# Shaping a minibinder against a bacterial ferredoxin

The target is a bacterial ferredoxin, a member of a family of iron-sulfur proteins that carry electrons.

Target sequence: MKINVLYFSPTGGTKRTAQHLAGALGGETLCTDLTVHPAQSAPADAAVIAVPSFGGRVPPLAAQRIRQLKGGGAPAVLLCVYGNRAYEDCLVELQDLASEAGFRVVAAVAAIAEHSIARQYAAGRPDAQDLARLSAFGEAIREKLACGELTEPELPGNRPYKPFGVLPMLPAPTGGCVSCGVCAKECPAQAIDPQDVSKVNKDACISCMRCIAVCPHSARQLPPEMLDVLSNKLAKVCADRKENELYL

Starting minibinder, 94 residues: SDFDFDDDDDDLEFLMELLSIIERRADSSSGSSESARVILRMLRLLLYMYRVHFRHSTSSESDDFLRRLRALIARVQRSFGSSSSSSAAALSIH

Backbone model:
């Protein structure tokens, strides 16, 4: 069985989780990275379609790139990865996108990874317990696929989806910046000016934090005051360890 | 990346708290032109966040937020307008 692992993963948590889940499905895996550029999906027997949750929704660029896929009726496993706050309508939105793209949704997973902005929350996740749970989920999904029961799961969330209300958060260079341009090259939205990396197109930036994560000098950040307020607002909702979820 | 609260009240509370922190930073500032530039960049970002998310809001809290924000911008501009004219172009609020 050939499995196409399609992911939009600005800071890596979604990719890591998707690869582990796909490995537990068995067979040969092929990665299709949708993060920086649109990409063609290769023909496969099944797909894992993975996105992070931004404000309880699929990131707009991920949605755009998923719409361009040609699913050809292939079974799809949805994966939504979030930073221990909530994923809200992300799974039902991803279900609609995958179905529009011609996939047959047969399972979905909501999984936790380290929060991409306030990284103290869910720090180190997916951890060993998470990976064991994801392996068990992959085995259950493999059994469903082997039995030929391609029923679509019922997923949590609302239609219409909640408004996309992510506050724009624009990282900027710090004193250690050497103007190497890696952040501009790696930006999913091409929002950073390669001639002056301090210039960010506010209307294009999706606040994905990739430019922070990929800086080889760790010289890009959000204002510390903004991080402090964010961390305080998230403390209560992120306090309890949330668990990975499987929908069959 | 997942920074969101489910309703406008939580988002406005975030902006109000950030504004309060910037006000305290402005109050304790040495008045240097570099401090002013940092504070004004933060205030411009805060105004941009407000306009993107709340520009159709009619609540008294959002009106109070915008009033406080504009007053702080004007105060910081006056403080550094007397010390440096080179900052004037960078202080435009559009």
């Amino acid at each position: 069985m050939k499995i196409n692992v399609l992911y939009f993963s600005p800071t890596g948590g979604t990719k890591r989780t998707a690869q582990h889940l796909a490995g537990a499905l068995g067979g040969e895996t092929l990665c299709t990275d949708l993060t920086v550029h649109p990409a063609q999906s290769a023909p496969a027997d099944a797909a894992v379609i993975a996105v992070p949750s931004f404000g309880g929704r699929v990131p707009p660029l991920a949605a755009q790139r998923i719409r361009q896929l040609k699913g050809g009726g292939a079974p799809a496993v949805l994966l939504c990865v979030y930073g221990n706050r909530a994923y809200e309508d992300c799974l039902v939105e991803l279900q609609d996108l995958a179905s529009e793209a011609g996939f047959r949704v047969v399972a979905a997973v909501a999984a936790i990874a380290e929060h991409s902005i306030a990284r103290q929350y869910a720090a180190g996740r997916p951890d060993a317990q998470d990976l064991a749970r994801l392996s068990a989920f992959g085995e259950a999904i493999r059994e469903k696929l082997a039995c030929g029961e391609l029923t679509e799961p019922e997923l949590p969330g609302n239609r219409p989806y909640k408004p996309f209300g992510v506050l724009p958060m624009l990282p900027a260079p710090t004193g250690g910046c050497v103007s190497c341009g890696v952040c501009a090259k790696e930006c999913p939205a091409q929002a950073i000016d390669p001639q002056d990396v301090s210039k960010v197109n506010k209307d294009a930036c999706i606040s994905c934090m990739r430019c922070i994560a990929v800086c080889p000098h760790s010289a890009r950040q959000l204002p510390p005051e903004m991080l402090d307020v964010l961390s305080n607002k998230l403390a209560k909702v992120c306090a309890d360890r949330k668990e990975n979820e499987l929908y069959l | 990346s997942d920074f969101d609260f489910d309703d406008d009240d939580d988002d406005l509370e975030f902006l109000m708290e950030l504004l309060s922190i910037i006000e305290r930073r402005a109050d304790s500032s040495s008045g240097s032109s570099e401090s002013a530039r940092v504070i004004l960049r933060m205030l411009r970002l805060l105004l941009y966040m407000y306009r993107v998310h709340f520009r159709h809001s009619t609540s008294s809290e959002s009106d109070d937020f915008l009033r406080r924000l504009r007053a702080l911008i004007a105060r910081v501009q006056r403080s550094f307008g007397s010390s440096s004219s080179s900052s004037a172009a960078a202080l435009s609020i559009h």

The site combines several target loops with a helix. The loops contribute F54 and G55, a largely nonpolar stretch from G165 to P173, and charged residues such as R85, K162 and K202. The helix, just after P223, offers nonpolar M226, V229 and L230 alongside charged E225, D228 and K233.

The starting binder meets this surface with its N-terminal loop, helix 1 and helix 2. Each mutant is made from the best design so far, called the reference, and compared with it. All structures and outcomes here come from computer predictions, and none has been measured.

## The binder's helices along the site

Q: What does I21F+Y48F do to the starting design?

A: The modelled interface deteriorates, and the starting design remains the reference. There, binder I21 rests against target E225, while binder Y48 lies on target P168 and hydrogen bonds to target D203 and the backbone of target K202. Phenylalanine lacks the hydroxyl for those bonds, which may explain the loss. However, the mutant cannot be placed reliably on the target, and I21F could also contribute.

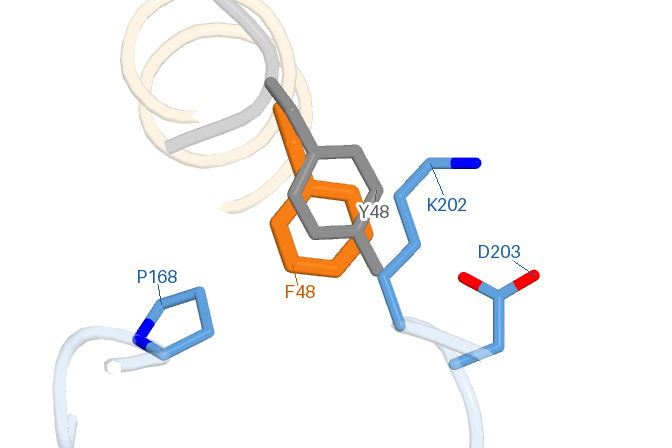
Y48F near target P168, K202 and D203, with the old side chain in gray, the new one in orange and target residues in blue. Dashes in these pictures mark polar contacts in a single prediction; the discussion ignores those that don't recur across predictions.

Q: How does R41Q+L45N, in helix 2, fare?

A: It is predicted to be advantageous and becomes the reference. Binder R41 has no steady partner, whereas Q41 reaches target K202. Binder L45 touches target L170 and M226, while the smaller, polar N45 meets target V166 and P168 as the binder shifts. The amides may let helix 2 settle better against the target's loops, though neither change can be credited alone.

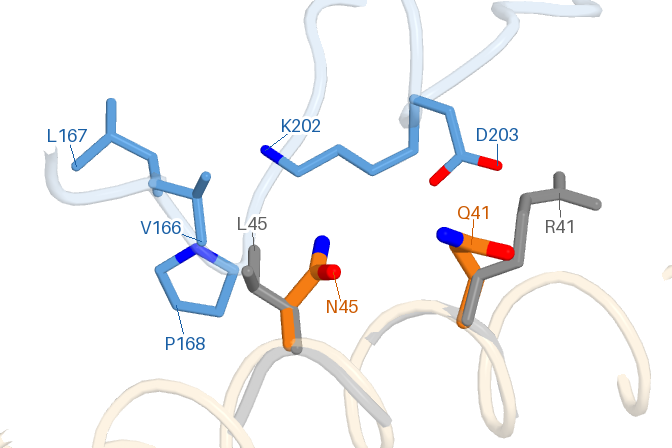
L45N and R41Q with target V166, P168 and K202, the old binder superimposed on the new pose.

Q: What follows from D6E+L18D?

A: The modelled interface deteriorates sharply, so neither change is kept. In the reference, binder L18 nestles among target P168, M226 and V229, and binder D6 lies near the like charge of target E88. No dependable pose emerges for the mutant. Putting a carboxylate into leucine's nonpolar surroundings is the likelier problem, although a longer acid at position 6 might add repulsion.

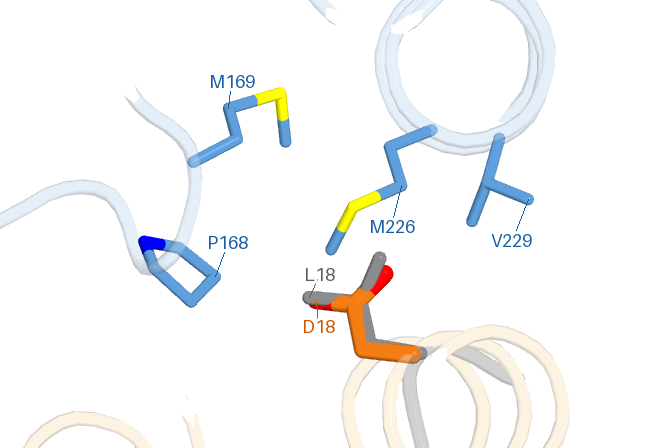
L18D with target P168, M169, M226 and V229, the mutant superimposed on the earlier pose.

Q: What happens with F14V+R25E, both in helix 1?

A: The pair is predicted to be tolerated, with no clear gain, and the reference stays. Binder F14 spans target V229, L230 and K233, of which valine keeps only K233. Binder R25 touches target P223, while E25 finds no lasting partner. The contacts do not explain why these losses cost so little.

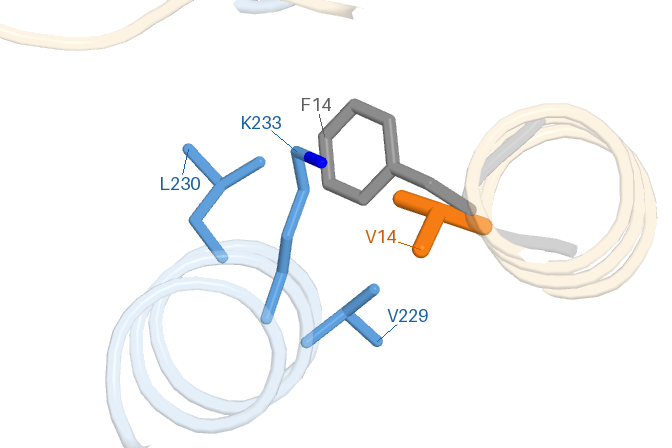
F14V beside target V229, L230 and K233.

Q: And what about F14L+Q41E?

A: This pair is predicted to be severely damaging and is dropped. The reference has binder F14 against the target helix and binder Q41 against target K202, but the mutant's placement is too uncertain to describe. The cause is unclear: a smaller residue at position 14 is tolerated in F14V+R25E, and glutamate might be expected to suit a nearby lysine.

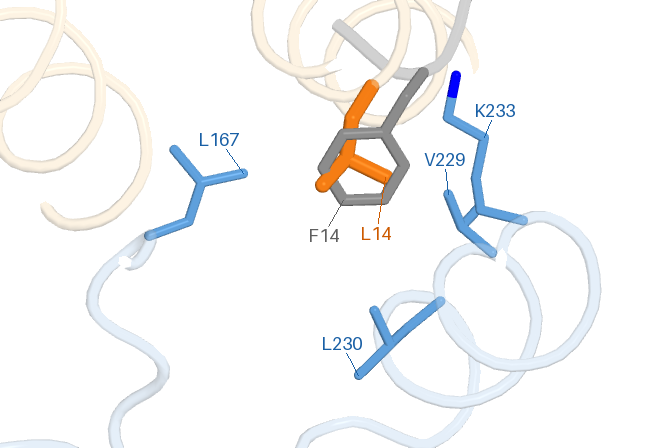
F14L beside target L167, V229, L230 and K233.

## Around the target's charged residues

Q: How does D4Y+E17W compare with the reference?

A: The modelled interface deteriorates, and the reference holds. Binder D4 forms a salt bridge with target K162. Tyrosine gives that up, though it still touches target G55 and K162 and adds R85 and G165. Binder W17 rests on target V229, as E17 does. The pose shifts and binder L18 leaves target P168, so the added bulk may disturb the fit elsewhere.

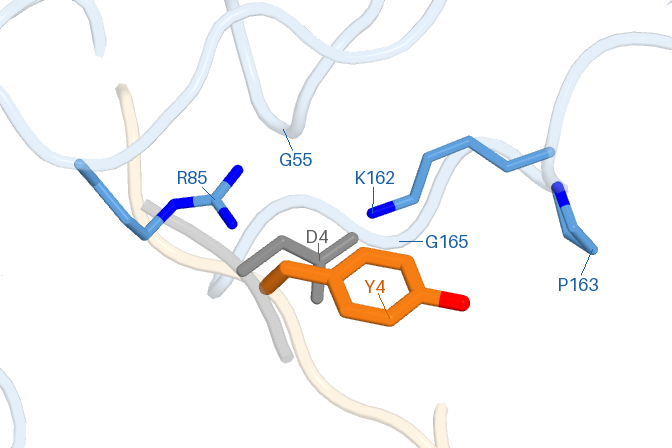
D4Y among target G55, R85, K162 and G165.

Q: What does D4K+E17Q do at the same positions?

A: The modelled interface is essentially unchanged, and the mutant is not adopted. Binder K4 loses the salt bridge to target K162 and has no stable contact, while binder Q17 stays on target V229. The bridge therefore seems dispensable, which suggests that its loss alone does not account for the result of D4Y+E17W.

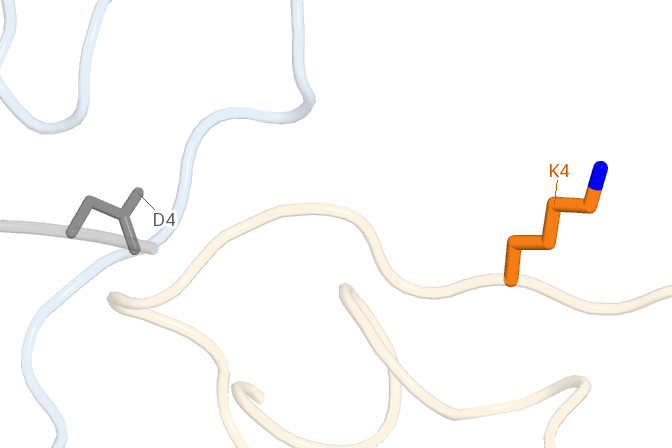
D4K with the old binder superimposed on the new pose and no target residue near enough to draw.

Q: Where does I21K+M42S lead?

A: The modelled interface improves, and both changes enter the reference. Binder I21 touches target E225 and M226, whereas K21 lies along target E225, D228 and V229. At binder position 42, methionine on target M226 gives way to serine by target P223. The pose shifts, and binder E13 regains a salt bridge with target K233. Lysine plausibly suits this acidic edge of the helix, but its effect cannot be separated from that of M42S.

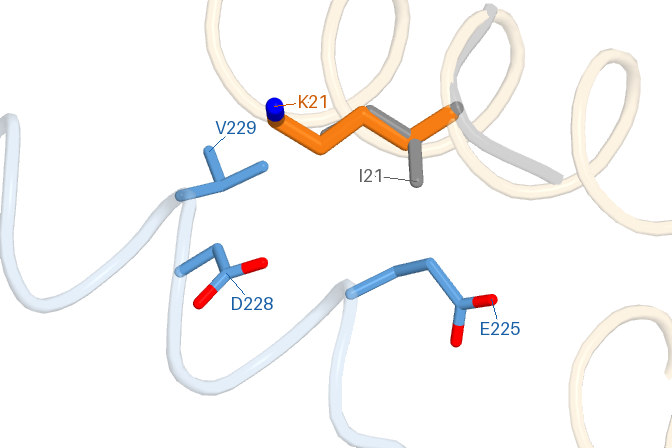
I21K with target E225, D228 and V229, the old binder superimposed on the new pose.

## Between the target's nonpolar loop and its helix

Q: What is the effect of R25Y+N45F?

A: It is predicted to be damaging, leaving the reference in place. By now, binder N45 hydrogen bonds to the backbone of target P168 and L170, and binder R25 forms a salt bridge with target E225. In the mutant, F45 only presses against target P168 and M226, and Y25 touches target E225 without pairing charges. Binder Y48 also loses its hydrogen bonds to target K202 and D203. The new aromatic packing probably fails to repay these polar losses.

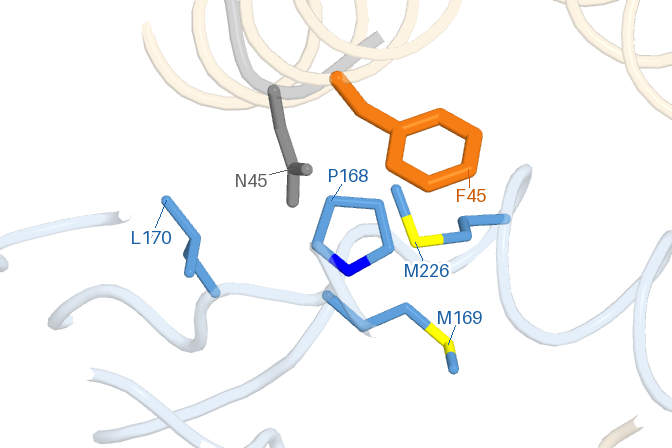
N45F beside target P168, M169, L170 and M226.

Q: What comes of adding hydroxyls with F5Y+F14Y?

A: The changes are predicted to be tolerated, but are not carried forward. Binder Y5 keeps target L167 and adds G165. Binder Y14 stays against the target helix, trades target L167 for M169, and hydrogen bonds to the backbone of target M226. That bond may merely offset the cost of taking a hydroxyl out of water.

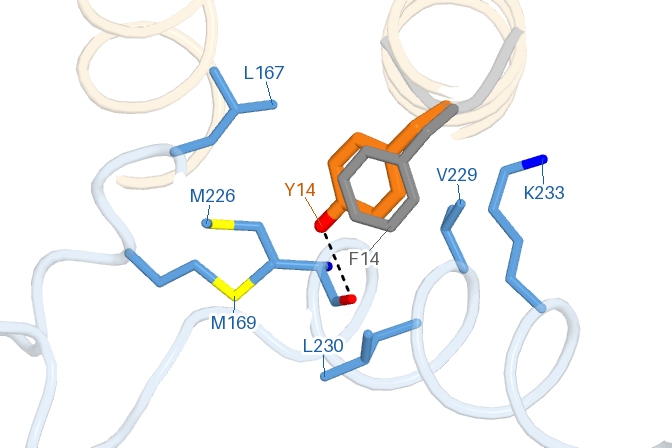
F14Y among target L167, M169, M226, V229, L230 and K233.

## The binder's N-terminal loop

Q: What does D2P do on its own?

A: The modelled interface improves, and P2 joins the reference. Binder D2 has a salt bridge to target R85 and a backbone hydrogen bond to target H115. Proline instead sits against target F54, V166 and S207, with a backbone hydrogen bond to target G55. This single change earns the credit, probably because its ring supplies nonpolar contact and restrains the loop.

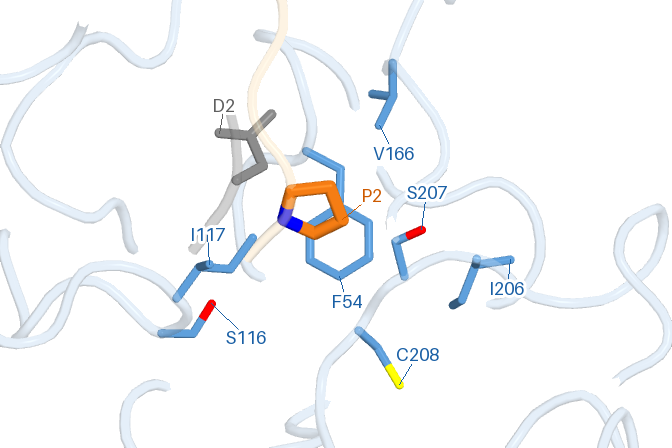
D2P with target F54, V166, S207 and their neighbours.

Q: How does the design respond to F3Y+F14L?

A: The modelled interface deteriorates greatly, and the mutant is set aside. Binder F3 lies on target M169 and L230, but Y3 moves to target F54, G55 and F164. Binder L14 retains target L167 and V229 while losing M169, M226 and L230. Both positions thus leave the same nonpolar patch, a plausible cause, although the share of each change is unknown.

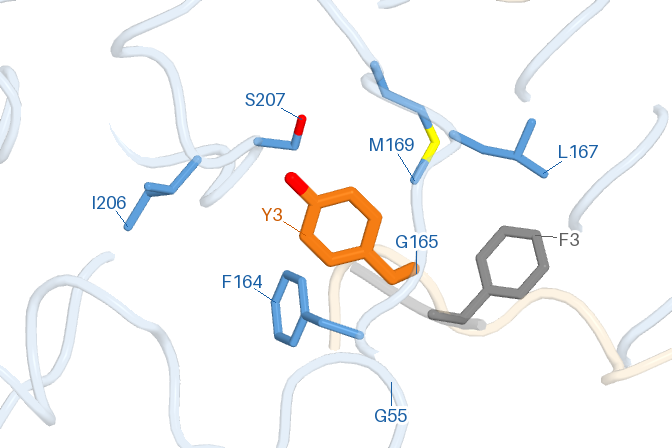
F3Y with target G55, F164, L167, M169 and nearby residues.

Q: What happens when D4A+F5A shortens the loop's side chains?

A: The modelled interface holds about level, and the reference keeps D4 and F5. Binder A4 loses aspartate's contacts, including the bridge to target K162. Binder F5 touches target L167 and K233, whereas A5 only grazes target G165. These side chains seem to contribute little, despite sitting at the interface.

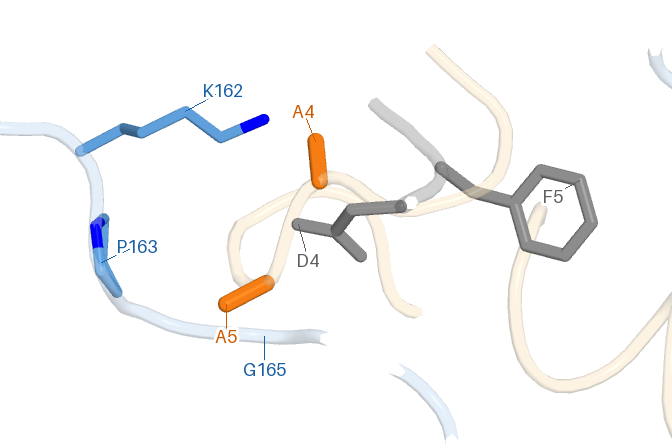
D4A and F5A with target K162, P163 and G165, the old binder superimposed on the new pose.

## The start of the target helix

Q: What does L18F+F65L bring?

A: It is predicted to be advantageous and becomes the reference. Binder L18 touches target E225 and M226, and F18 keeps both while reaching target P223. Binder position 65, in helix 3, has no steady target contact before or after. A fuller fit by the ring is the likelier explanation, though F65L could act through the binder's own fold.

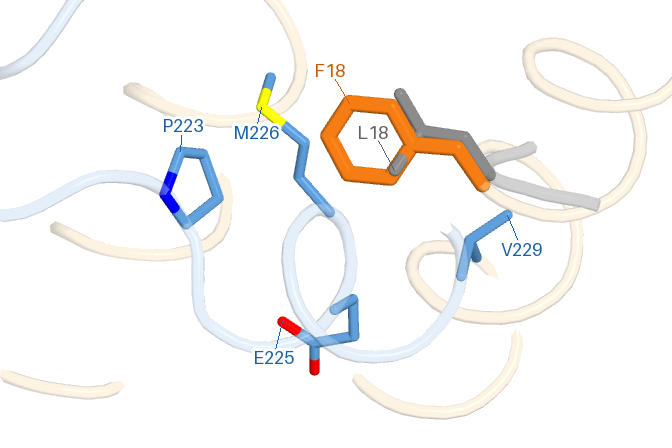
L18F beside target P223, E225, M226 and V229.

## The interface as a whole

The best design carries D2P+L18F+I21K+R41Q+M42S+L45N+F65L. Its interface is modelled with confidence and is greatly improved over the start.

Final sequence: SPFDFDDDDDDLEFLMEFLSKIERRADSSSGSSESARVILQSLRNLLYMYRVHFRHSTSSESDDLLRRLRALIARVQRSFGSSSSSSAAALSIH

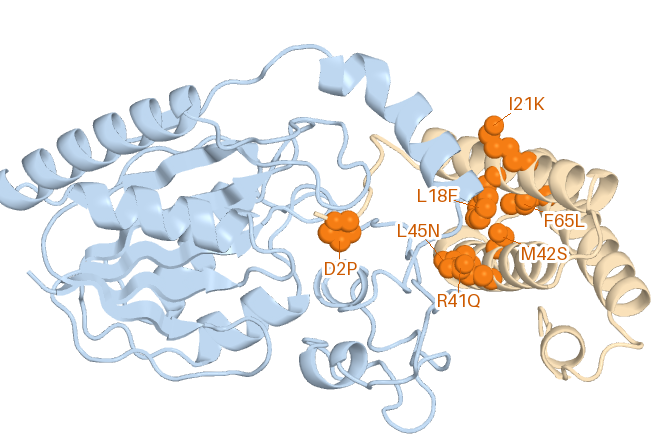
The whole final complex, with the target in pale blue, the binder in pale orange and side chains that differ from the start as orange spheres.

The predictions favor a nonpolar centre, with binder F3, F14 and F18 covering target L167, M169, P223, M226, V229 and L230, and a proline at binder position 2 against target F54. Only the proline's benefit is isolated by a single change.

Around that centre, they favor polar partners: binder K21 by target E225 and D228, a small S42 by target P223, and binder Q41, N45 and Y48 hydrogen bonding to the target backbone. Binder positions 4 and 5 appear more forgiving, and position 14 accepts valine or tyrosine in the pairs tried.

With the caution that each comes from paired changes, the predictions argue against an acid at binder position 18, leucine at 14, tyrosine at 3, bulky aromatics at 4 and 17 together, and phenylalanine in place of the hydrogen-bonding side chains at 45 and 48.